The starting design is an 86-residue helical minibinder against an ASCH domain-containing protein from Uabimicrobium amorphum.

Target: MENPMSELKGKNLEYWQHYCREKNVAEDTYVEAGMAGNSEITDGLLHLYLQGKKTAGSGLVQDYKQSGDPLPKIGNHWIILDAQQNPRCIVKTIAVEFHLFKDIPLRIAIAEGEGDSSLEYWRKGHRIFFSAFLADLGIDDLDEAEIVTEFFELVWK

Starting design: MTSKEIFEKLMNADIEEIRETLKKMSKNELKDLLYFMLNRKGNRDEEQKELIEEKNSIGELQKLALNLILYMRMRKKGIRPRDPVI

The two are predicted to dock like this:
């Protein structure tokens, strides 16, 4: 199910159209514009993407289901915005994996490139974050919850 | 103020008021607020408590609380946080 192109406008639409022309990408390809994380940490996450240190991101499958958002799909694009809402790069989803939280492999922690890239850092950070929303999502046991991980290729700066 | 009352205040405050409120809180008050936010059903497990107790820097506790408040406000507005980090 495609997201309408009418949701991009202004500088985000111009940024998208320029990329599509230069790289011969269909303009109606699924794209979202948005920041990583929240307004306080988004520029730090953006920096990791721009340096190539961060090539993946993870979320709870139940969060997508409950929000009604489609699960990630190979070929989707994401215009990553900075804290001032300016488009700074485009990443393309090149792989999608599903794991139980308890089974997340070290290679995903490395690909996410956050902190020291250890599995311990990844698990502690994500446990604290996800625990804040387990009640809202009806999740009883985070360890048995299904995680979706997108892997990205940086395709435009 | 109780942790619940603080939480409700922060969910409606601008970013500068959030920072100022968190800056005035003691370590124990920050930990109590974090326990409340992580266990809004009233159930706490020992793993969550231990993760919070490992944080001995007041700055780490303030940063964690700020980030969780911002994510909760995003969700209240219907915005699913993408690629979160704490």
């Amino acid at each position: 199910m495609e997201n309408p192109m009418s949701e991009l406008k202004g500088k985000n639409l111009e940024y998208w159209q320029h990329y599509c022309r230069e790289k011969n990408v269909a303009e109606d390809t699924y794209v979202e514009a948005g920041m990583a994380g929240n307004s306080e940490i988004t520029d730090g996450l953006l920096h990791l993407y721009l340096q190539g240190k961060k090539t993946a991101g993870s979320g709870l499958v139940q969060d997508y289901k409950q929000s009604g958002d489609p699960l990630p799909k190979i070929g989707n694009h994401w215009i990553i915005l900075d804290a001032q809402q300016n488009p700074r790069c485009i990443v393309k989803t090149i792989a999608v994996e599903f794991h139980l939280f308890k089974d997340i492999p070290l290679r995903i922690a490395i690909a996410e490139g956050e902190g020291d890239s250890s599995l311990e850092y990844w698990r502690k950070g994500h446990r604290i974050f996800f625990s804040a929303f387990l009640a809202d999502l009806g999740i009883d046991d985070l360890d048995e919850a299904e995680i979706v991980t997108e892997f990205f290729e940086l395709v435009w700066k | 103020m109780t942790s619940k009352e603080i939480f409700e205040k922060l969910m409606n405050a601008d970013i500068e008021e959030i920072r100022e409120t968190l800056k005035k809180m003691s370590k124990n008050e920050l930990k109590d607020l974090l326990y409340f936010m992580l266990n809004r059903k009233g159930n706490r497990d020992e793993e969550q408590k231990e993760l919070i107790e490992e944080k001995n820097s007041i700055g780490e506790l303030q940063k964690l609380a700020l980030n969780l408040i911002l994510y909760m406000r995003m969700r209240k507005k219907g915005i699913r946080p993408r690629d979160p980090v704490i």

The binder's third, fourth and fifth helices gather around the target's helical stretch from Lys124 to Asp136, while its C-terminal loop, Arg80 to Ile86, reaches across a mixed polar and hydrophobic surface alongside. All structures and changes in binding described here are computed by a model, not measured.

## Variant 1

With Arg19Ala/Glu47Ile/Leu51Val/Leu70Phe, computed binding goes down. The binder gives up the salt bridges from Arg19 to target Glu40 and from Glu47 to target Arg127, and the shorter Val51 reaches only target Ile128. Phe70 keeps leucine's partners, target Asn38 and Glu40, so its extra bulk seems to add little.

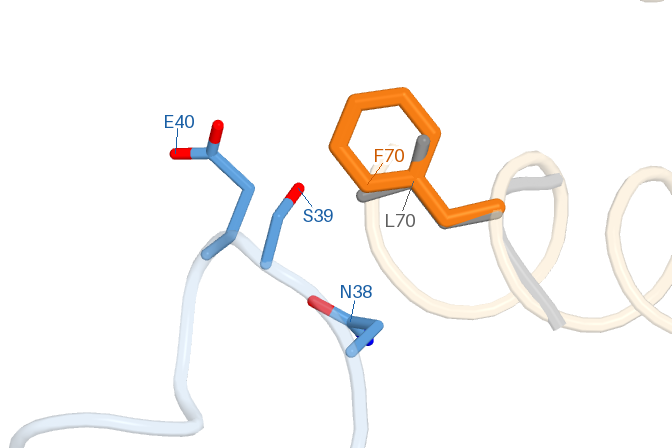
Leu70Phe beside target Asn38, Ser39 and Glu40, with the old side chain gray, the new one orange and target residues blue. Throughout, dashed lines are the polar contacts of just the one model drawn; a bond that most other predictions lack is treated as absent in the text.

## Variant 2

Leu38Trp/Glu47Asp/Leu51Met/Asp83Ser leaves computed binding about level, so the start remains the running best. Asp47 no longer holds target Arg127, but Met51 still lies against it, and Trp38 adds contact with target Ser131. Ser83 preserves the hydrogen bond to target Tyr49 while shedding both a salt bridge to Lys54 and a like charge near Glu112 and Glu114. Gains and losses may cancel.

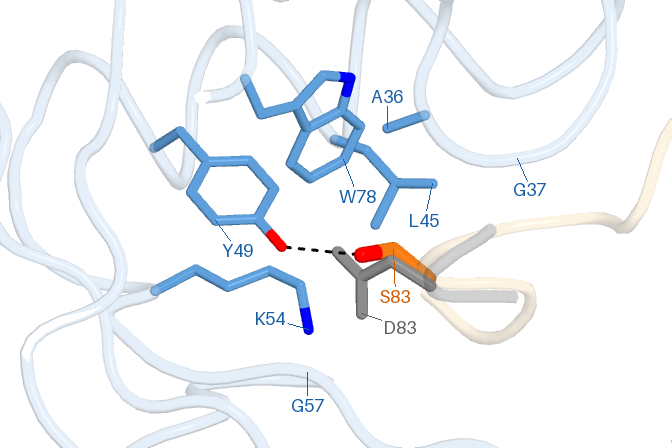
Asp83Ser among target Gly37, Leu45, Tyr49 and Lys54.

## Variant 3

The predicted effect of Arg40Lys/Asn67His/Asp83Thr/Ile86Ala is negative. Lys40 fails to keep arginine's salt bridge to target Asp136, and His67 drops the hydrogen bond to target Asn38. Unlike serine, threonine at 83 loses target Tyr49. Ala86 gains a backbone hydrogen bond to target Tyr121 but leaves Ile128 and Phe129. Any of these losses could contribute.

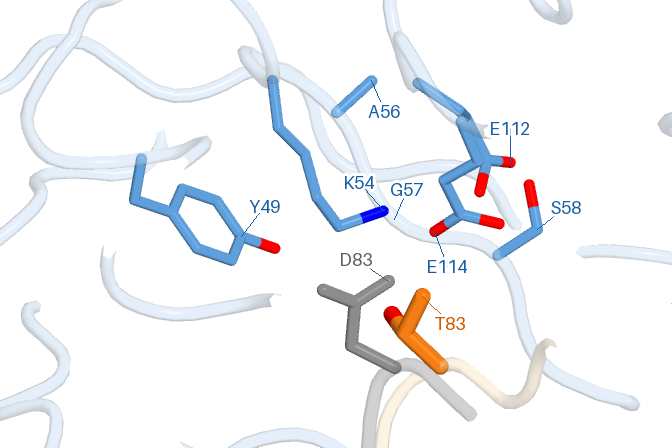
Asp83Thr near target Tyr49, Lys54, Gly57 and Ser58.

## Variant 4

Under Met37Leu/Arg40Gly/Pro81Ala/Arg82Tyr, the modelled interface deteriorates. Arg82 had formed salt bridges with target Glu32 and Glu150. Tyrosine nestles against Trp78 and Phe152 and hydrogen-bonds to Glu150, but a neutral ring probably cannot replace that charge pairing. Gly40 also gives up target Asp136, Ala81 shifts from target Phe129 to Phe133, and position 37 has no lasting contact either way.

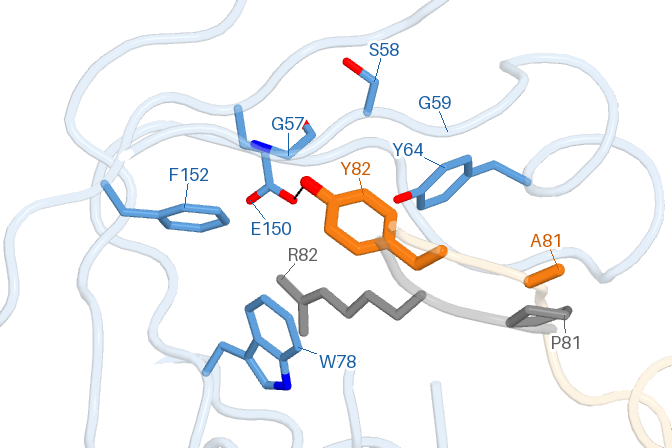
Arg82Tyr and Pro81Ala with target Gly57, Trp78, Glu150 and Phe152.

## Variant 5

Leu66Gln/Tyr71Arg/Arg75Ala sends computed binding sharply down. The model cannot place this binder reliably, so only the old contacts offer clues. Tyr71 had lain against target Gly37, Asn38, Phe129 and Phe133, Arg75 had paired with target Asp63, and Leu66 had rested on target Glu40. Putting a charge against the phenylalanines is a plausible cause.

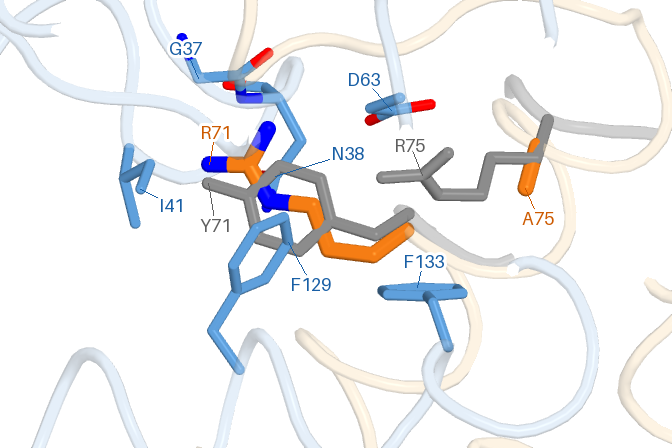
Tyr71Arg and Arg75Ala, laid onto the earlier design's pose, near target Asn38, Asp63, Phe129 and Phe133.

## Variant 6

For Glu47Val/Met72Leu/Arg82Glu/Pro84Lys, the predicted effect is strongly negative. Again no trustworthy binding mode emerges. In the old arrangement, Glu82 would face the target's acidic Glu32 and Glu150, and Lys84 would bring charge to where proline met target Phe129. Valine cannot continue Glu47's salt bridge, and the change at 72 may disturb contact with target Phe133.

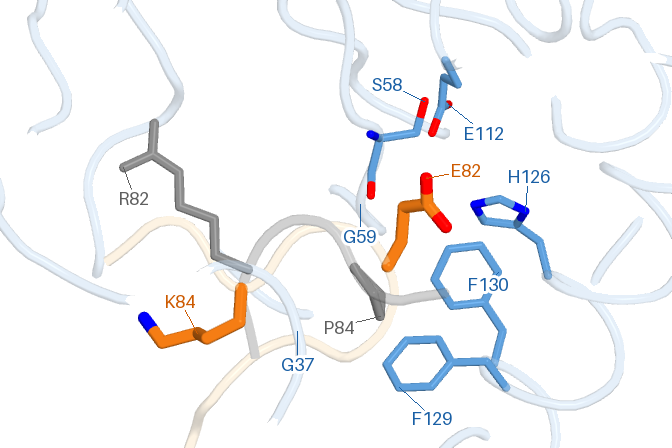
Arg82Glu and Pro84Lys, laid onto the earlier design's pose, near target Gly37, His126, Phe129 and Phe130.

## Variant 7

Computed binding falls with Lys41Arg/Glu47Gln/Leu51Asn/Arg80Tyr. Arg41 gains a salt bridge to target Asp136, but Gln47 loses the one to target Arg127, and Asn51 touches only Ile128. Tyr80 rests on target Asp63 and Ser67 without arginine's hydrogen bond to Tyr64 or salt bridge to Asp69. This acidic patch likely prefers a positive partner.

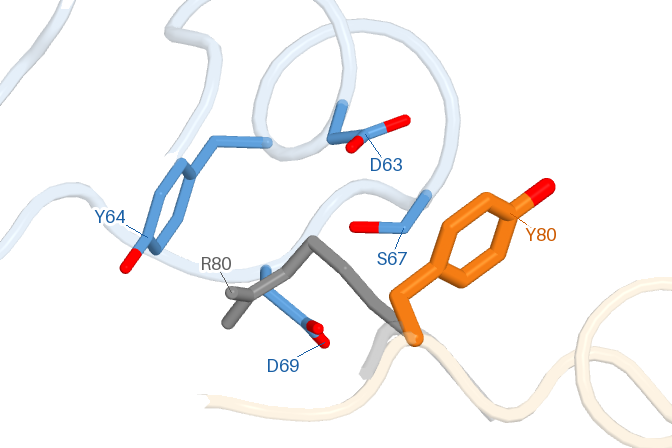
Arg80Tyr beside target Asp63, Tyr64, Ser67 and Asp69.

## Variant 8

Lys41Arg/Leu64Val/Tyr71Arg makes the modelled interface deteriorate severely. The binder's placement is too uncertain to read new contacts. Valine shortens a side chain that had reached target Ile128, and arginine again displaces the ring against Phe129 and Phe133. Both variants carrying Tyr71Arg collapse, which implicates that mutation without isolating it.

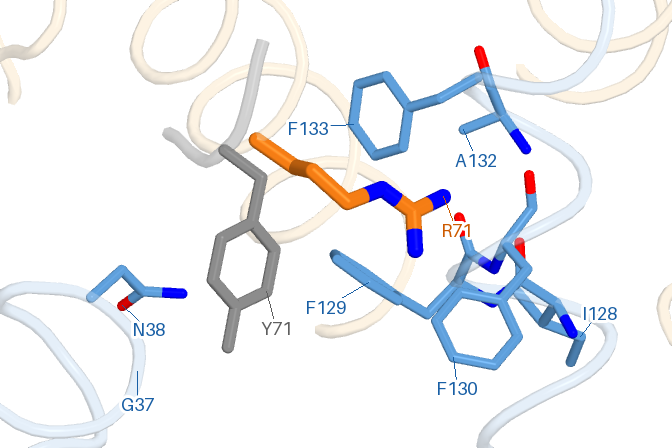
Tyr71Arg, laid onto the earlier design's pose, among target Gly37, Asn38, Phe129 and Phe133.

## Variant 9

Leu68Tyr/Arg75Tyr/Pro81Phe has an essentially neutral predicted effect and is not carried forward. Tyr68 fills in against target Ile128 and Ala132, hydrogen-bonding to the Ile128 backbone, while Phe81 meets both Phe129 and Phe133. Tyr75 trades the salt bridge to target Asp63 for hydrogen bonds to Gln66 and the Asp136 backbone. The added contacts may merely offset the lost charge pair.

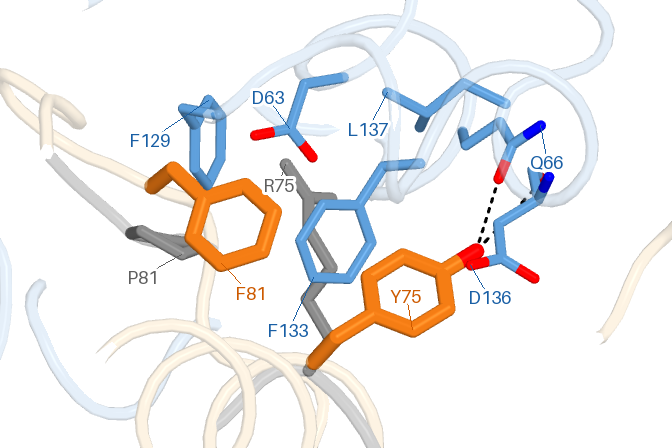
Arg75Tyr and Pro81Phe with target Asp63, Gln66, Phe129, Phe133 and Asp136.

## Variant 10

The modelled interface worsens with Leu38Val/Pro81Gly/Asp83Tyr. Val38 no longer reaches target Ile128, and Gly81 lets go of Phe129 and probably loosens the loop. Tyr83 lies against target Trp78 and Phe152 and hydrogen-bonds to Tyr64 and Glu150, but abandons Tyr49 and Lys54. Its new contacts apparently fail to cover the combined losses.

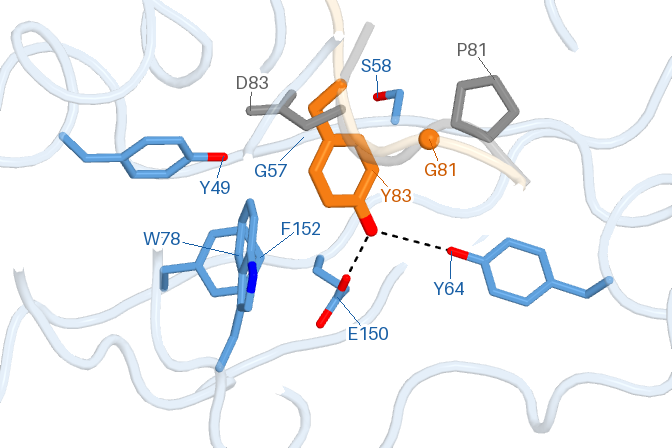
Asp83Tyr and Pro81Gly with target Tyr49, Tyr64, Trp78, Glu150 and Phe152.

## Variant 11

Leu70Ser/Met74Phe/Arg75Phe brings a large drop in computed binding. Ser70 loses target Glu40, while Phe74 keeps Asn38 and adds Glu2. Phe75 sits on target Phe133 and Asp136 much as tyrosine did, but offers neither tyrosine's hydrogen bonds nor arginine's salt bridge. A polar tip may matter there, though the contacts do not fully explain so large a drop.

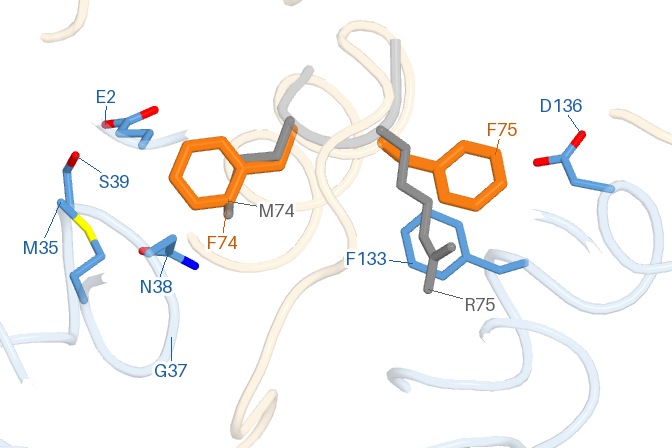
Arg75Phe and Met74Phe near target Glu2, Asn38, Phe133 and Asp136.

## Variant 12

With Leu51Val/Leu68Tyr/Leu70Val, the predicted effect is negative. Tyr68 repeats its contacts from variant 9, but Val51 falls short of target Arg127 and Val70 of target Glu40. Valine's shorter reach is a likely cost, and binder Val85 and Ile86 also lose some packing.

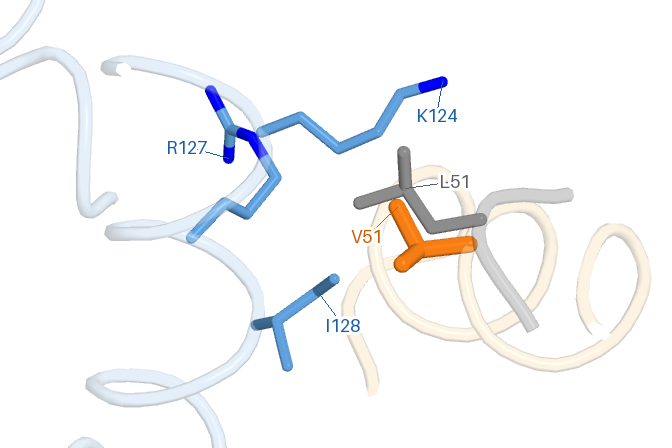
Leu51Val against target Lys124, Arg127 and Ile128.

## Variant 13

Leu51Lys/Leu70Glu/Arg82Ala lowers computed binding. Lys51 disengages, perhaps repelled by target Lys124 and Arg127. Glu70 gains a hydrogen bond to target Ser39 but puts a negative charge beside Glu40. Ala82 retains the backbone hydrogen bond to target Gly37 and contact with Trp78, yet loses the salt bridges to Glu32 and Glu150.

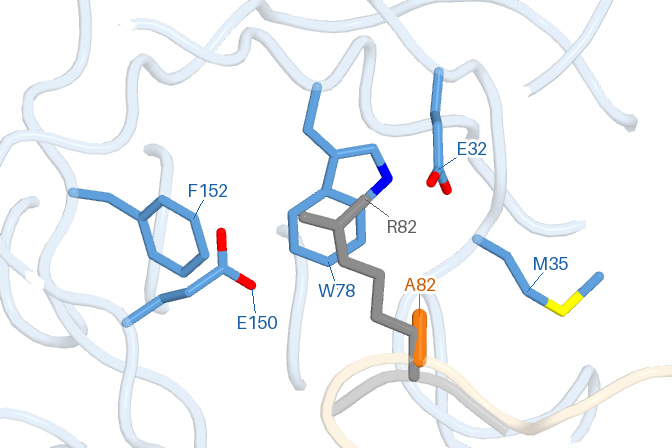
Arg82Ala near target Glu32, Trp78, Glu150 and Phe152.

## Variant 14

With Tyr35Phe/Asn67Gly/Val85Ile, computed binding goes up, and this becomes the running best. Valine at 85 had touched target Leu45 and Glu114. The larger isoleucine leaves Leu45 and settles among Glu114, Tyr121, Gly125, His126 and Phe129, a plausible source of the gain. Gly67 gives up a hydrogen bond to target Asn38 but may let the helix sit closer, as binder Leu64 now reaches Phe129. Position 35 stays away from the interface.

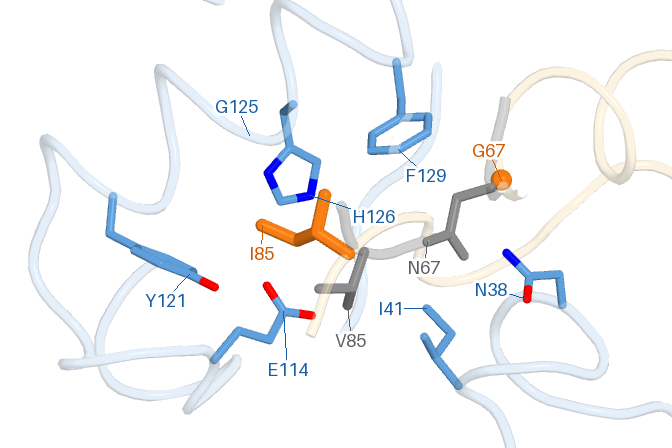
Val85Ile and Asn67Gly with target Asn38, Tyr121, Gly125, His126 and Phe129.

## Variant 15

Adding Thr21Val/Asn43Ser/Leu66Ile/Ile69Leu improves the modelled interface, and these mutations are kept too. The contacts say little about why. Positions 21 and 69 have no persistent target partner, Ile66 rests on target Glu40 as leucine did, and Ser43 loses a hydrogen bond to the target's Ser131 backbone. Binder Lys41 newly meets target Phe133, hinting at a small readjustment.

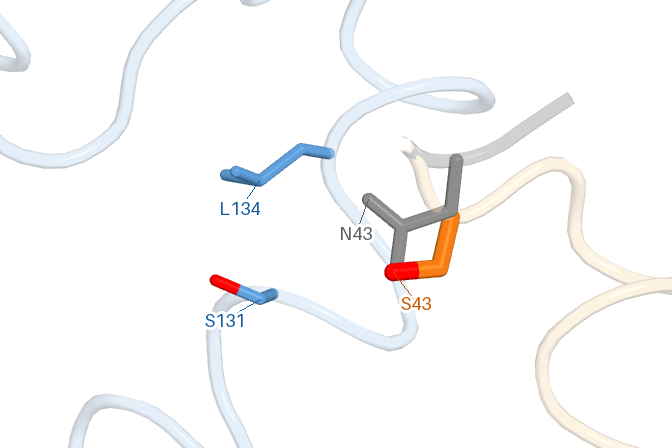
Asn43Ser near target Ser131 and Leu134.

## What this target wants

The best design overall is variant 15, which combines Tyr35Phe/Asn67Gly/Val85Ile with Thr21Val/Asn43Ser/Leu66Ile/Ile69Leu and has a confidently predicted interface.

Final design: MTSKEIFEKLMNADIEEIREVLKKMSKNELKDLLFFMLNRKGSRDEEQKELIEEKNSIGELQKLAIGLLLYMRMRKKGIRPRDPII

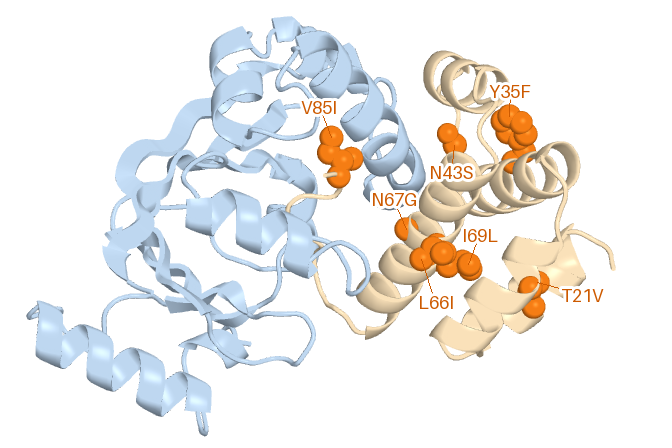
The whole final complex, with the target pale blue, the binder pale orange and side chains that differ from the start as orange spheres.

Because mutations always come in groups, preferences at single positions are inferences. The predictions favor hydrophobic cover over target Ile128, Phe129 and Phe133, centered on binder Tyr71 and supported by Leu64, Met72 and Pro84. They favor isoleucine at 85 against target Tyr121 and His126, a leucine-like side chain at 51, and leucine at 70 beside target Asn38 and Glu40.

Around this core, they favor arginine at 82 for target Glu32 and Glu150, and at 80 for target Asp69. Position 75 appears to need a polar tip, arginine or tyrosine, and position 83 a small hydrogen-bonding partner for target Tyr49, aspartate or serine.

The predictions argue against charges at 71 or 84 facing the target's aromatic rings, an acid at 82, and shortened or polar side chains at 51 and 70. Extra aromatic bulk brings no predicted gain in the combinations tried, so they favor closer nonpolar packing that leaves the tail's salt bridges intact.